# Fitting a minibinder to the potassium-transporting ATPase B chain

A cysteine sits in the middle of this binding site, on a strand whose backbone is open for pairing. It belongs to the potassium-transporting ATPase B chain from Eubacterium, and the sequence shown may be a single domain of that protein.

Target: MNAEFTEKAITKQVSKWQVSCQAFAGTQLEELAAMTALCYKDDNSDMGQAVYRQVCQHYPNADAIFKNIGCRWVGYNDKTGLSGVNIDGNIIRKGSADAVQNYFLALGHAFPDACILAEKAARTLGHKTEVICKNGRVIGMVTLVLEQAVLSKNQKNENALSA

Starting minibinder, 70 residues: SVRLEFFNFNDGVSVVVDIPDEVKTLRDGIRFARKVYNELREEGVPEKFAKLVAAQIIALGAKREEEAEQ

Backbone model:
């Protein structure tokens, strides 16, 4: 009981995502956070909901945008690998770097070398990434890392302090 | 120079790094990345986040070296 329960409890606790983002093209972090929240609000994956919750924890005004402006969710399309939202004439999309690159190629938009380099760096570390674009410009990249193994007192204290 | 702008949603930490044009090779990238990593860690930035920043600096130095060899 205790050994099996301890192992299941440890595994359950290591399913917590650490989420960060990087801004591109001079995008302000507040705007990137709002667009990220919009793209992930209706994403039903565990990863997508982790992104949404963490963004809203630090940018609560993103919720106000959802409530006061008509957003149209664009569900995941398995042919393009993209999902996102249409809001106030803006087309906001997210997906893997490969999916957004293909999307930009089809539209005749240049995909920035800085984002290619950022994705490769994250991949070398074993991190997951999703690229966020607005109206044919890459505005940011979300990086996700699944936390491992044993919860420590320091990890719990860090989470409490960041709240 | 190149500006990198990051935000960690878990703890609300933002990081801005300006990479000088003097970072032209893989060796330059590694040296500058180590300096930035150590500074971020001294400021309490989590290790995995600081490693992500460092990895991009190293990759930029390597890319600049490759471009100069063409």
């Amino acid at each position: 009981m205790n050994a099996e329960f301890t192992e299941k409890a440890i595994t359950k606790q290591v399913s917590k995502w650490q989420v960060s983002c990087q801004a591109f093209a001079g995008t302000q972090l507040e705007e990137l956070a709002a667009m990220t929240a919009l793209c992930y609000k209706d994403d039903n994956s565990d990863m997508g909901q982790a992104v949404y919750r963490q963004v809203c924890q630090h940018y609560p005004n993103a919720d106000a945008i959802f409530k006061n402006i008509g957003c149209r969710w664009v569900g995941y399309n398995d042919k393009t690998g993209l999902s996102g939202v249409n809001i106030d004439g803006n087309i906001i999309r997210k997906g893997s770097a490969d999916a957004v690159q293909n999307y930009f190629l089809a539209l005749g938009h240049a995909f920035p070398d800085a984002c290619i380099l950022a994705e490769k760096a994250a991949r070398t570390l074993g991190h997951k990434t999703e690229v966020i674009c607005k109206n044919g410009r890459v505005i940011g990249m979300v990086t996700l890392v699944l936390e491992q193994a044993v919860l420590s007192k320091n990890q719990k204290n860090e989470n409490a302090l960041s709240a | 120079s190149v500006r990198l702008e990051f935000f960690n949603f878990n703890d609300g930490v933002s990081v801005v790094v300006d990479i000088p044009d003097e970072v032209k090779t893989l060796r330059d990238g590694i040296r500058f990345a180590r300096k930035v990593y150590n500074e971020l860690r001294e400021e309490g930035v989590p290790e995995k986040f600081a490693k992500l920043v460092a990895a991009q600096i190293i990759a930029l130095g390597a890319k600049r070296e490759e471009e100069a060899e063409q």

Nothing here is measured in a laboratory: structures and effects on binding alike are computed.

In the starting model, the binder's first strand and the loop after it form backbone hydrogen bonds with target Val19, Cys21 and Ala23. Binder Phe7 and Phe9 reach toward target Val55, His58 and Tyr59. The binder's second helix lies along target Leu117, Ala121 and Leu125, with a salt bridge near each end. This design is the current lead until another surpasses it, and every change is made to the binder.

## The paired strand and its loop

Trial 1. What does Gly12Tyr do in the binder's second strand?

Prediction: Affinity is expected to fall. Gly12 only grazes target His58, whereas the tyrosine rests against target Gln57. Meanwhile binder Phe7 and Phe9 lose touch with target Tyr59, and Phe9 also leaves target Ser20. The added bulk may make its new contact at the expense of existing packing.

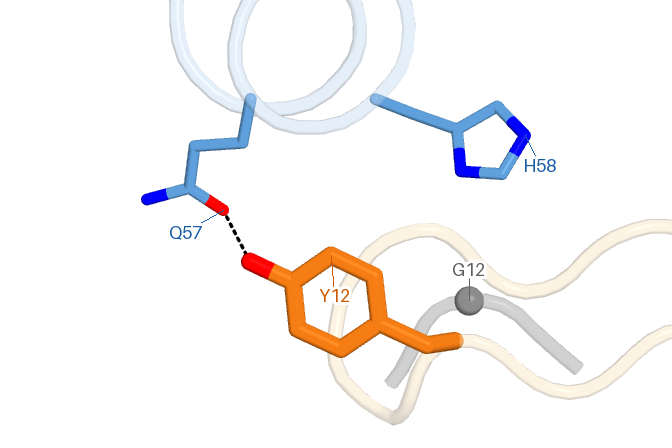
Gly12Tyr near target Gln57 and His58, with the old side chain in gray, the new one in orange and target residues in blue. Dashes in these pictures mark polar contacts in a single prediction; the discussion ignores those that don't recur across predictions.

Trial 2. How does the loop respond to Asn10Gly?

Prediction: Modelled affinity is about the same, and the current lead stands. Asn10 lies against target Gln18 and hydrogen-bonds to the backbone of target Val19. Glycine gives these up but bonds through its own backbone to target Gln54, which may compensate.

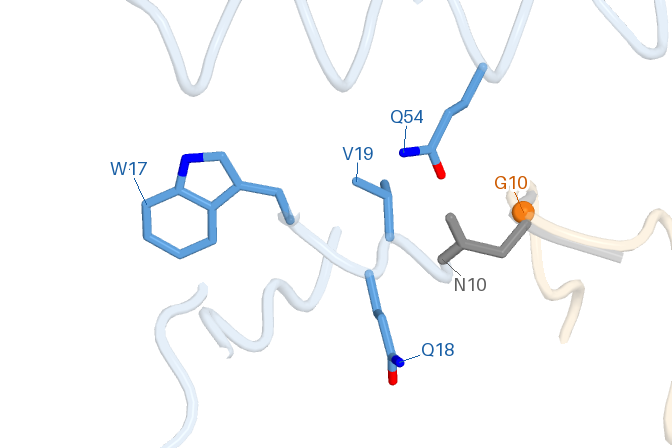
Asn10Gly with target Trp17, Gln18, Val19 and Gln54.

Trial 3. What follows when Phe6Tyr adds a hydroxyl to the first strand?

Prediction: The change is computed to be unfavorable, so Phe6 stays. Either ring leans on target Gln22, and the contacts do not explain the difference.

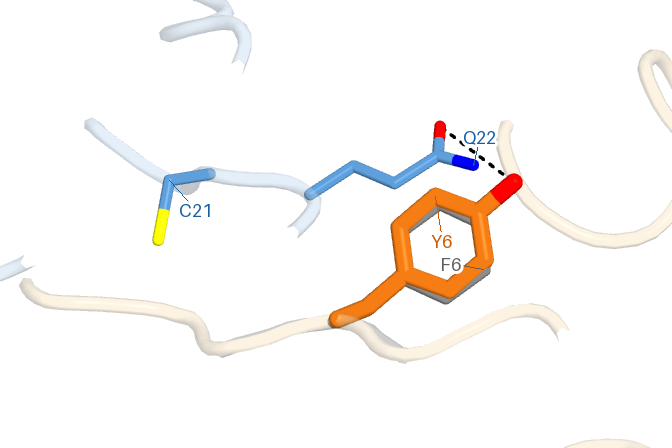
Phe6Tyr beside target Cys21 and Gln22.

## The second helix and the neighboring strand and loop

Trial 4. What happens with Lys63Leu, toward the end of the second helix?

Prediction: The modelled interface deteriorates, and Lys63 is kept. Both side chains touch target Leu117, but only lysine forms a salt bridge with target Asp113. Lysine probably suits this spot because it offers a hydrocarbon stem to the leucine and a charged tip to the acid.

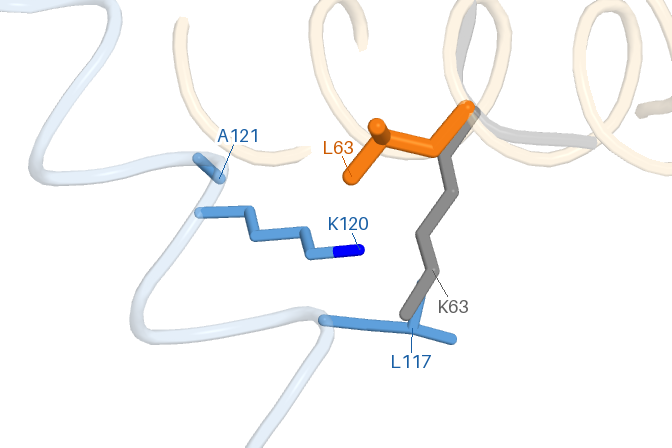
Lys63Leu, with the old binder laid onto the new pose, near target Leu117, Lys120 and Ala121.

Trial 5. Back in the loop, does the longer amide of Asn10Gln matter?

Prediction: Computed affinity hardly moves, and Asn10 remains. Glutamine keeps the contact with target Gln18, while the bond to target Val19 gives way to one from the binder backbone to target Gln54. As with glycine, the loop seems able to exchange polar partners at little cost.

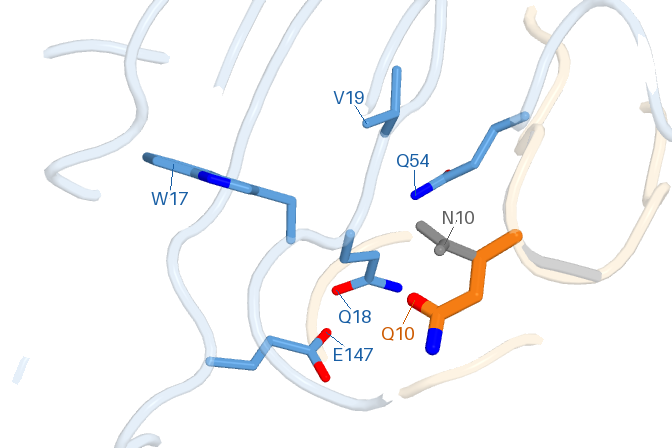
Asn10Gln among target Trp17, Gln18, Val19 and Gln54.

Trial 6. What comes of placing a charge on the second helix with Leu52Glu?

Prediction: The result is a computed draw, leaving Leu52 in place. Leucine nestles against target Ala122, Leu125 and Thr143. Glutamate keeps Thr143, meets target His127 and hydrogen-bonds to target Ser20, while binder Lys48 slips off target Val145. The polar groups bordering this patch may let a hydrogen bond offset lost hydrophobic contact.

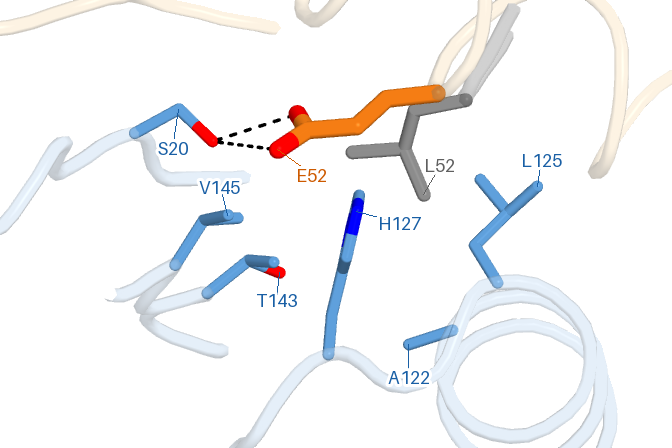
Leu52Glu with target Ser20, Ala122, Leu125, His127 and Thr143.

Trial 7. How does the first strand fare with Glu5Ala?

Prediction: It brings a predicted loss and is set aside. Either residue pairs its backbone with target Ala23. Elsewhere, binder Asn10 gains a hydrogen bond to target Gln18, and binder Gln56 parts from target Ala121. These shifts offer no clear cause.

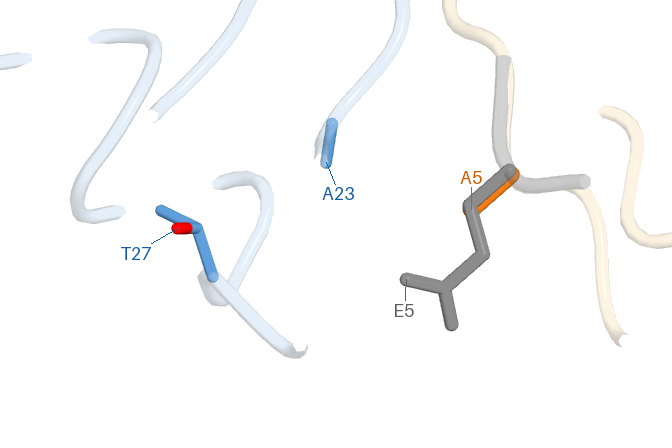
Glu5Ala near target Ala23 and Thr27.

Trial 8. And Asn8Thr, farther along that strand?

Prediction: Modelled affinity falls, so Asn8 stays. Asparagine merely brushes target Gln18, Val19 and Ser20, while threonine settles against Ser20. Binder Phe7 gains packing against target Cys21 but loses His58, and binder Phe9 loses target Ser20 and Tyr59. Threonine generally suits strands, yet its branched side chain may unsettle the flanking rings here.

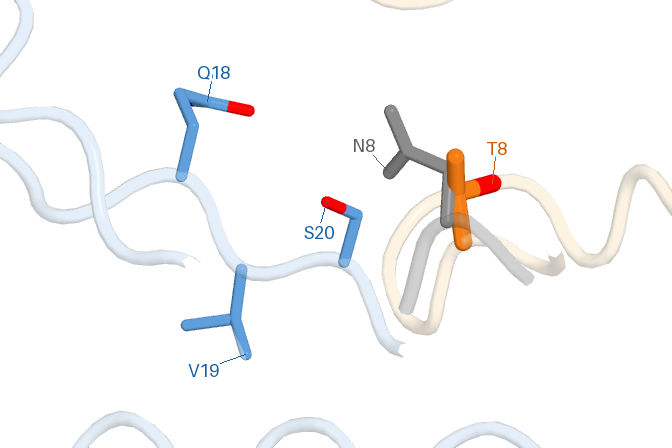
Asn8Thr opposite target Gln18, Val19 and Ser20.

## Along the face of the second helix

Trial 9. What is the effect of Ala59Glu?

Prediction: Expected affinity holds level, and Ala59 is retained. Alanine touches target Leu117. Glutamate instead meets target Ala121 and forms a salt bridge with target Lys120, while binder Asn10 gains a hydrogen bond to target Gln18. The new charge pair may only repay the cost of displacing water from both partners.

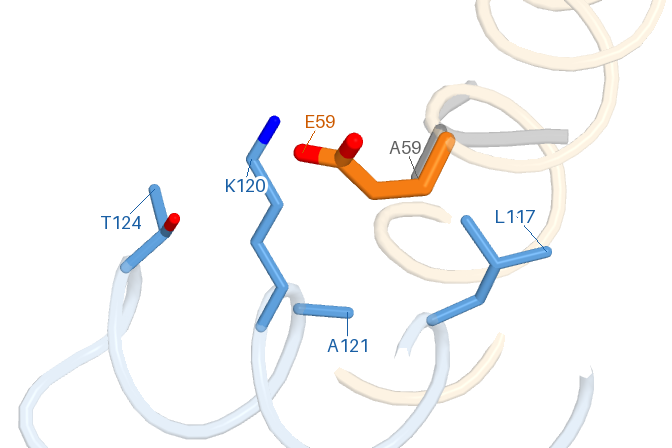
Ala59Glu with target Leu117, Lys120, Ala121 and Thr124.

Trial 10. Near the start of the helix, what does Lys48Tyr do?

Prediction: The change is computed to be favorable and enters the current lead. Lysine lies on target Val145 and forms a salt bridge with target Glu147, whereas tyrosine rests against target Gln18 and hydrogen-bonds to it. A rigid ring with a polar tip may fit this strand surface better than a flexible charge. The predicted gain comes even though binder Phe9 leaves target Ser20 and binder Gln56 leaves target Ala121.

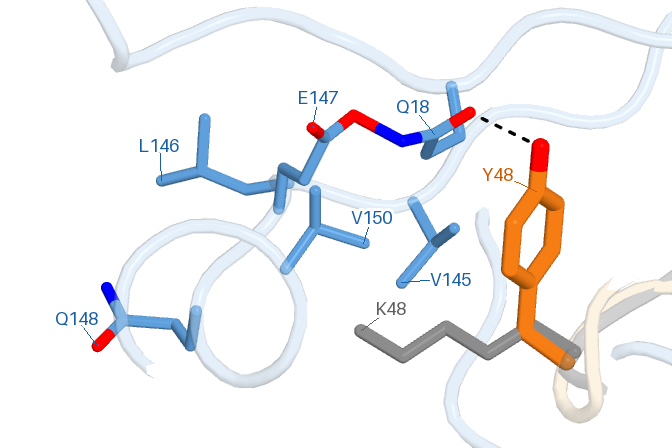
Lys48Tyr near target Gln18, Val145 and Glu147.

Trial 11. What if Gln56Asn shortens an amide in mid-helix?

Prediction: Modelled affinity rises, and Asn56 joins Tyr48 in the current lead. Glutamine hydrogen-bonds to target Gln22 and touches target Ala118. Asparagine sits against target Ala121 instead, and binder Leu60 now reaches target Leu117. The shorter side chain perhaps lets the helices settle together, outweighing the lost hydrogen bond.

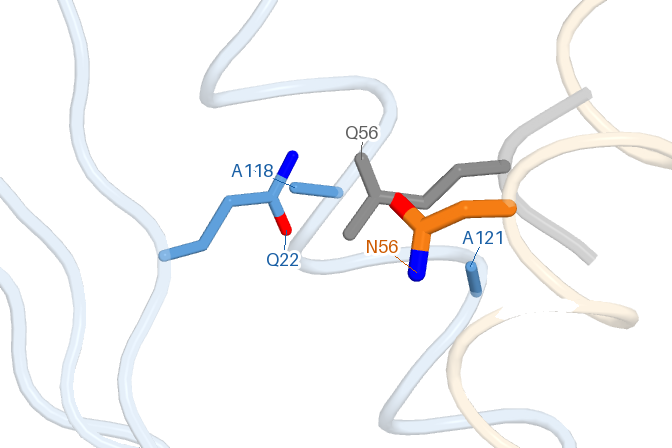
Gln56Asn with target Gln22, Ala118 and Ala121.

Trial 12. How does a positive charge compare with the ring in Tyr48Arg?

Prediction: This is a predicted loss, and Tyr48 stays. In the current lead, tyrosine bonds to target Gln18 and touches both it and Val145. Arginine keeps Val145 but trades Gln18 for a salt bridge with target Glu147. Binder Phe9 regains target Ser20, but binder Asn10 loses its bonds to target Gln18 and His58, and binder Ala59 leaves target Leu117. Both lysine and arginine trail tyrosine, suggesting that contact toward Gln18 is worth more than this charge pair.

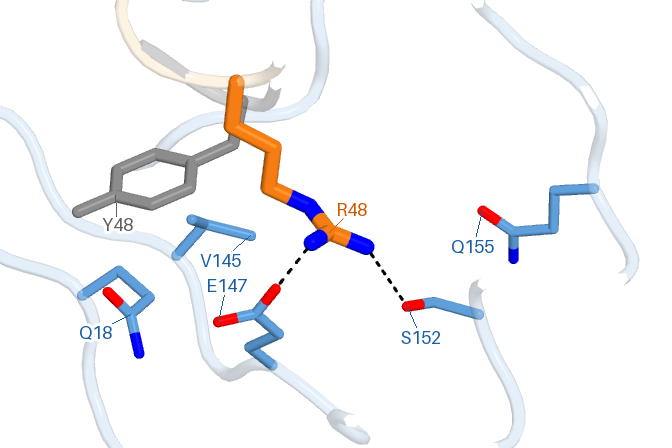
Tyr48Arg near target Gln18, Val145 and Glu147.

Trial 13. Does Leu60Lys shift the balance?

Prediction: No real difference is computed, so Leu60 remains. Both residues lie against target Leu117, with the stem of lysine presumably standing in for leucine.

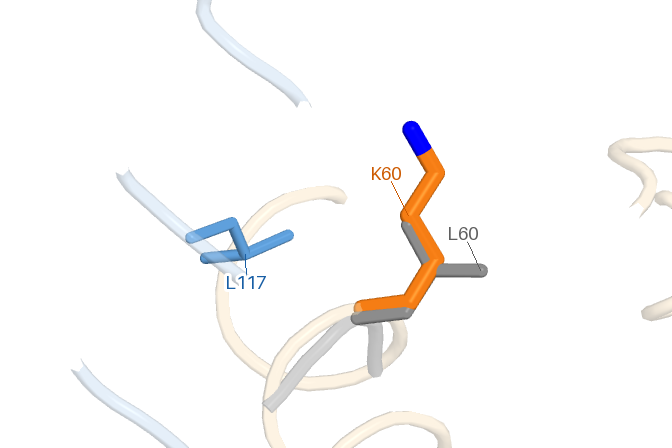
Leu60Lys beside target Leu117.

## The pocket beside the paired strand

Trial 14. What do Leu4His + Phe9Leu do to the first strand and loop?

Prediction: Computed affinity falls sharply, and neither is kept. Leu4 skims target Gln22, while histidine finds no lasting partner. Leu9 preserves the backbone bonds of Phe9 to target Val19 and His58 and still touches Val19 and Val55, but no longer reaches Cys21 or Gln54. Binder Glu5 also loses its pairing with target Ala23. An underfilled pocket and a frayed strand are both plausible, and the two changes cannot be separated.

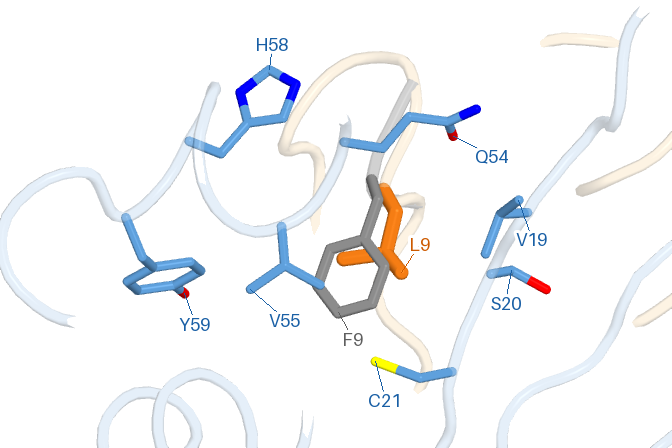
Phe9Leu among target Val19, Cys21, Gln54, Val55, His58 and Tyr59.

Trial 15. What about a larger ring and a nonpolar neighbor, Phe9Trp + Asn10Leu?

Prediction: The pair is computed to be unfavorable and is dropped. Tryptophan adds target Ala33 and Tyr59 to the packing, but the backbone bonds to target Val19 and His58 disappear. Leu10 simply touches target Gln54, where Asn10 hydrogen-bonds to target Gln18, Gln54 and His58. Extra packing apparently fails to repay the lost bonds, though either change could be responsible.

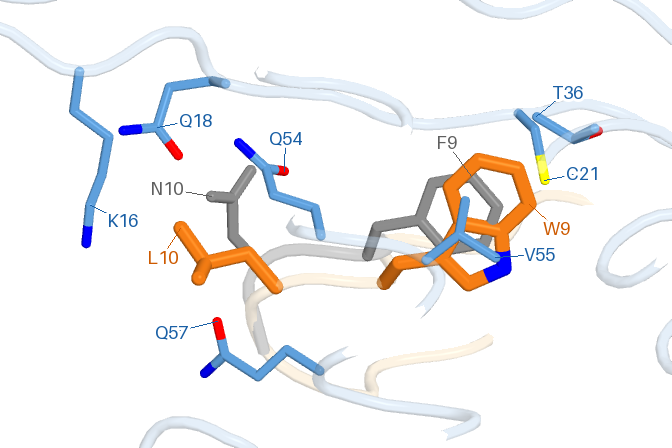
Phe9Trp + Asn10Leu with target Gln18, Cys21, Gln54 and Val55.

## The strand edge and the supporting scaffold

Trial 16. What happens with Glu5Ala + Pro46Ser, in the first strand and the loop before the second helix?

Prediction: The modelled interface improves, and both enter the current lead. Position 5 keeps its backbone pairing with target Ala23, and neither residue at 46 has a lasting target contact. Binder Phe7 gains target His58, binder Phe9 gains target Ser20, and binder Asn10 bonds to the backbone of target Trp17. Binder Asn10 and Tyr48 lose their bonds to target Gln18, and binder Leu52 leaves target Ala122.

Replacing proline might let the binder reseat itself. However, Pro46Ser is never tried alone, and the predicted loss for Glu5Ala comes from an earlier design, so the credit belongs to the pair.

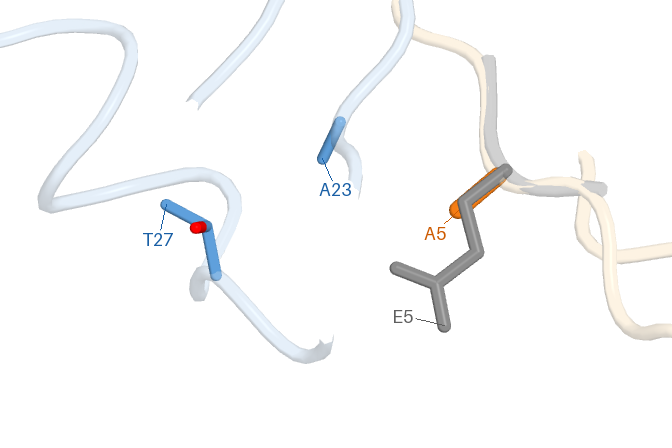
Glu5Ala beside target Ala23 and Thr27.

Trial 17. Does Phe32Leu, in the binder's first helix, affect the interface?

Prediction: Modelled affinity is essentially unchanged, and Phe32 stays. Neither side chain steadily engages the target. Binder Ala55 picks up target Ala121, with no evident benefit.

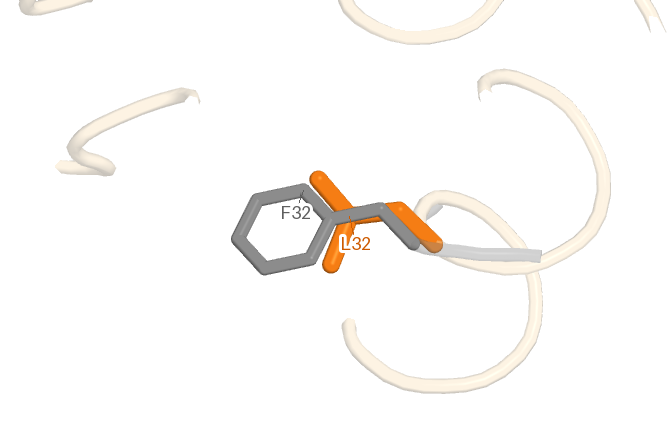
Phe32Leu, with no target residue close enough to be drawn.

Trial 18. What if the second strand changes too, in Val13Ile + Phe32Leu?

Prediction: The pair is computed to be neutral, and the current lead stands. Neither position holds a target contact before or after, and binder Asn10 loses its hydrogen bond to target Gln54 without apparent cost.

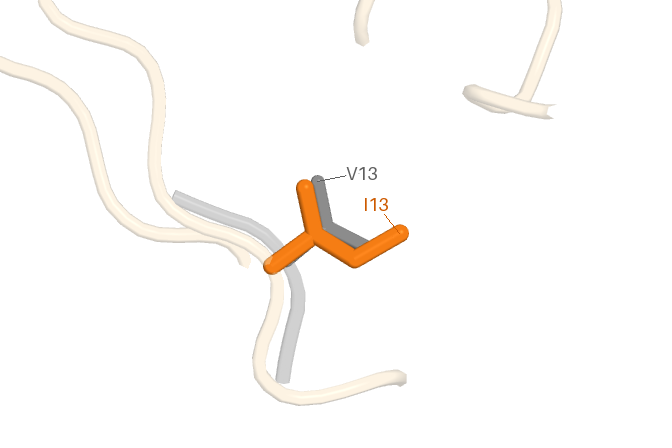
Val13Ile, with no target residue near enough to show.

## What this target wants

The best design overall comes from trial 16 and carries Glu5Ala + Pro46Ser + Lys48Tyr + Gln56Asn. It represents a large predicted gain over the start, and its interface is modelled with confidence.

Final design: SVRLAFFNFNDGVSVVVDIPDEVKTLRDGIRFARKVYNELREEGVSEYFAKLVAANIIALGAKREEEAEQ

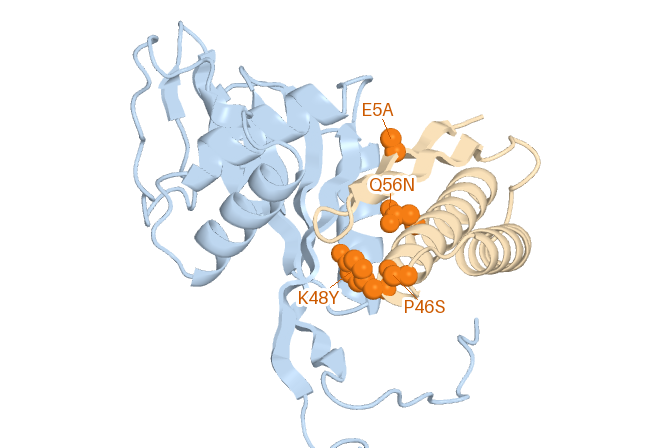
The whole final complex, with the target in pale blue, the binder in pale orange and side chains that differ from the start as orange spheres.

The predictions favor a binder whose backbone at positions 5, 7 and 9 pairs with target Ala23, Cys21 and Val19. Phenylalanines accompany that pairing: Phe6 on target Gln22, Phe7 against target Leu29, His58 and Tyr59, and Phe9 in the pocket around target Val19, Cys21 and Val55. Binder position 10 is more forgiving, accepting asparagine, glutamine or glycine.

On the binder's second helix, the predictions favor tyrosine at 48, which in the final model touches target Gln18, His127 and Val145 and hydrogen-bonds to Ser20. They also favor a short amide at 56 against target Ala121, and lysine at 63 for target Asp113. Binder Leu52, Ala55, Ala59 and Leu60 cover the target helix from Leu117 to Leu125, and the charges tried at 52, 59 and 60 are tolerated without a predicted gain.

The models argue against tyrosine at binder positions 6 and 12, threonine at 8, a positive charge at 48 and leucine at 63. They also caution against resizing Phe9, although that evidence comes only from paired changes. Throughout, a new contact is best weighed against the backbone pairing and ring packing it may displace.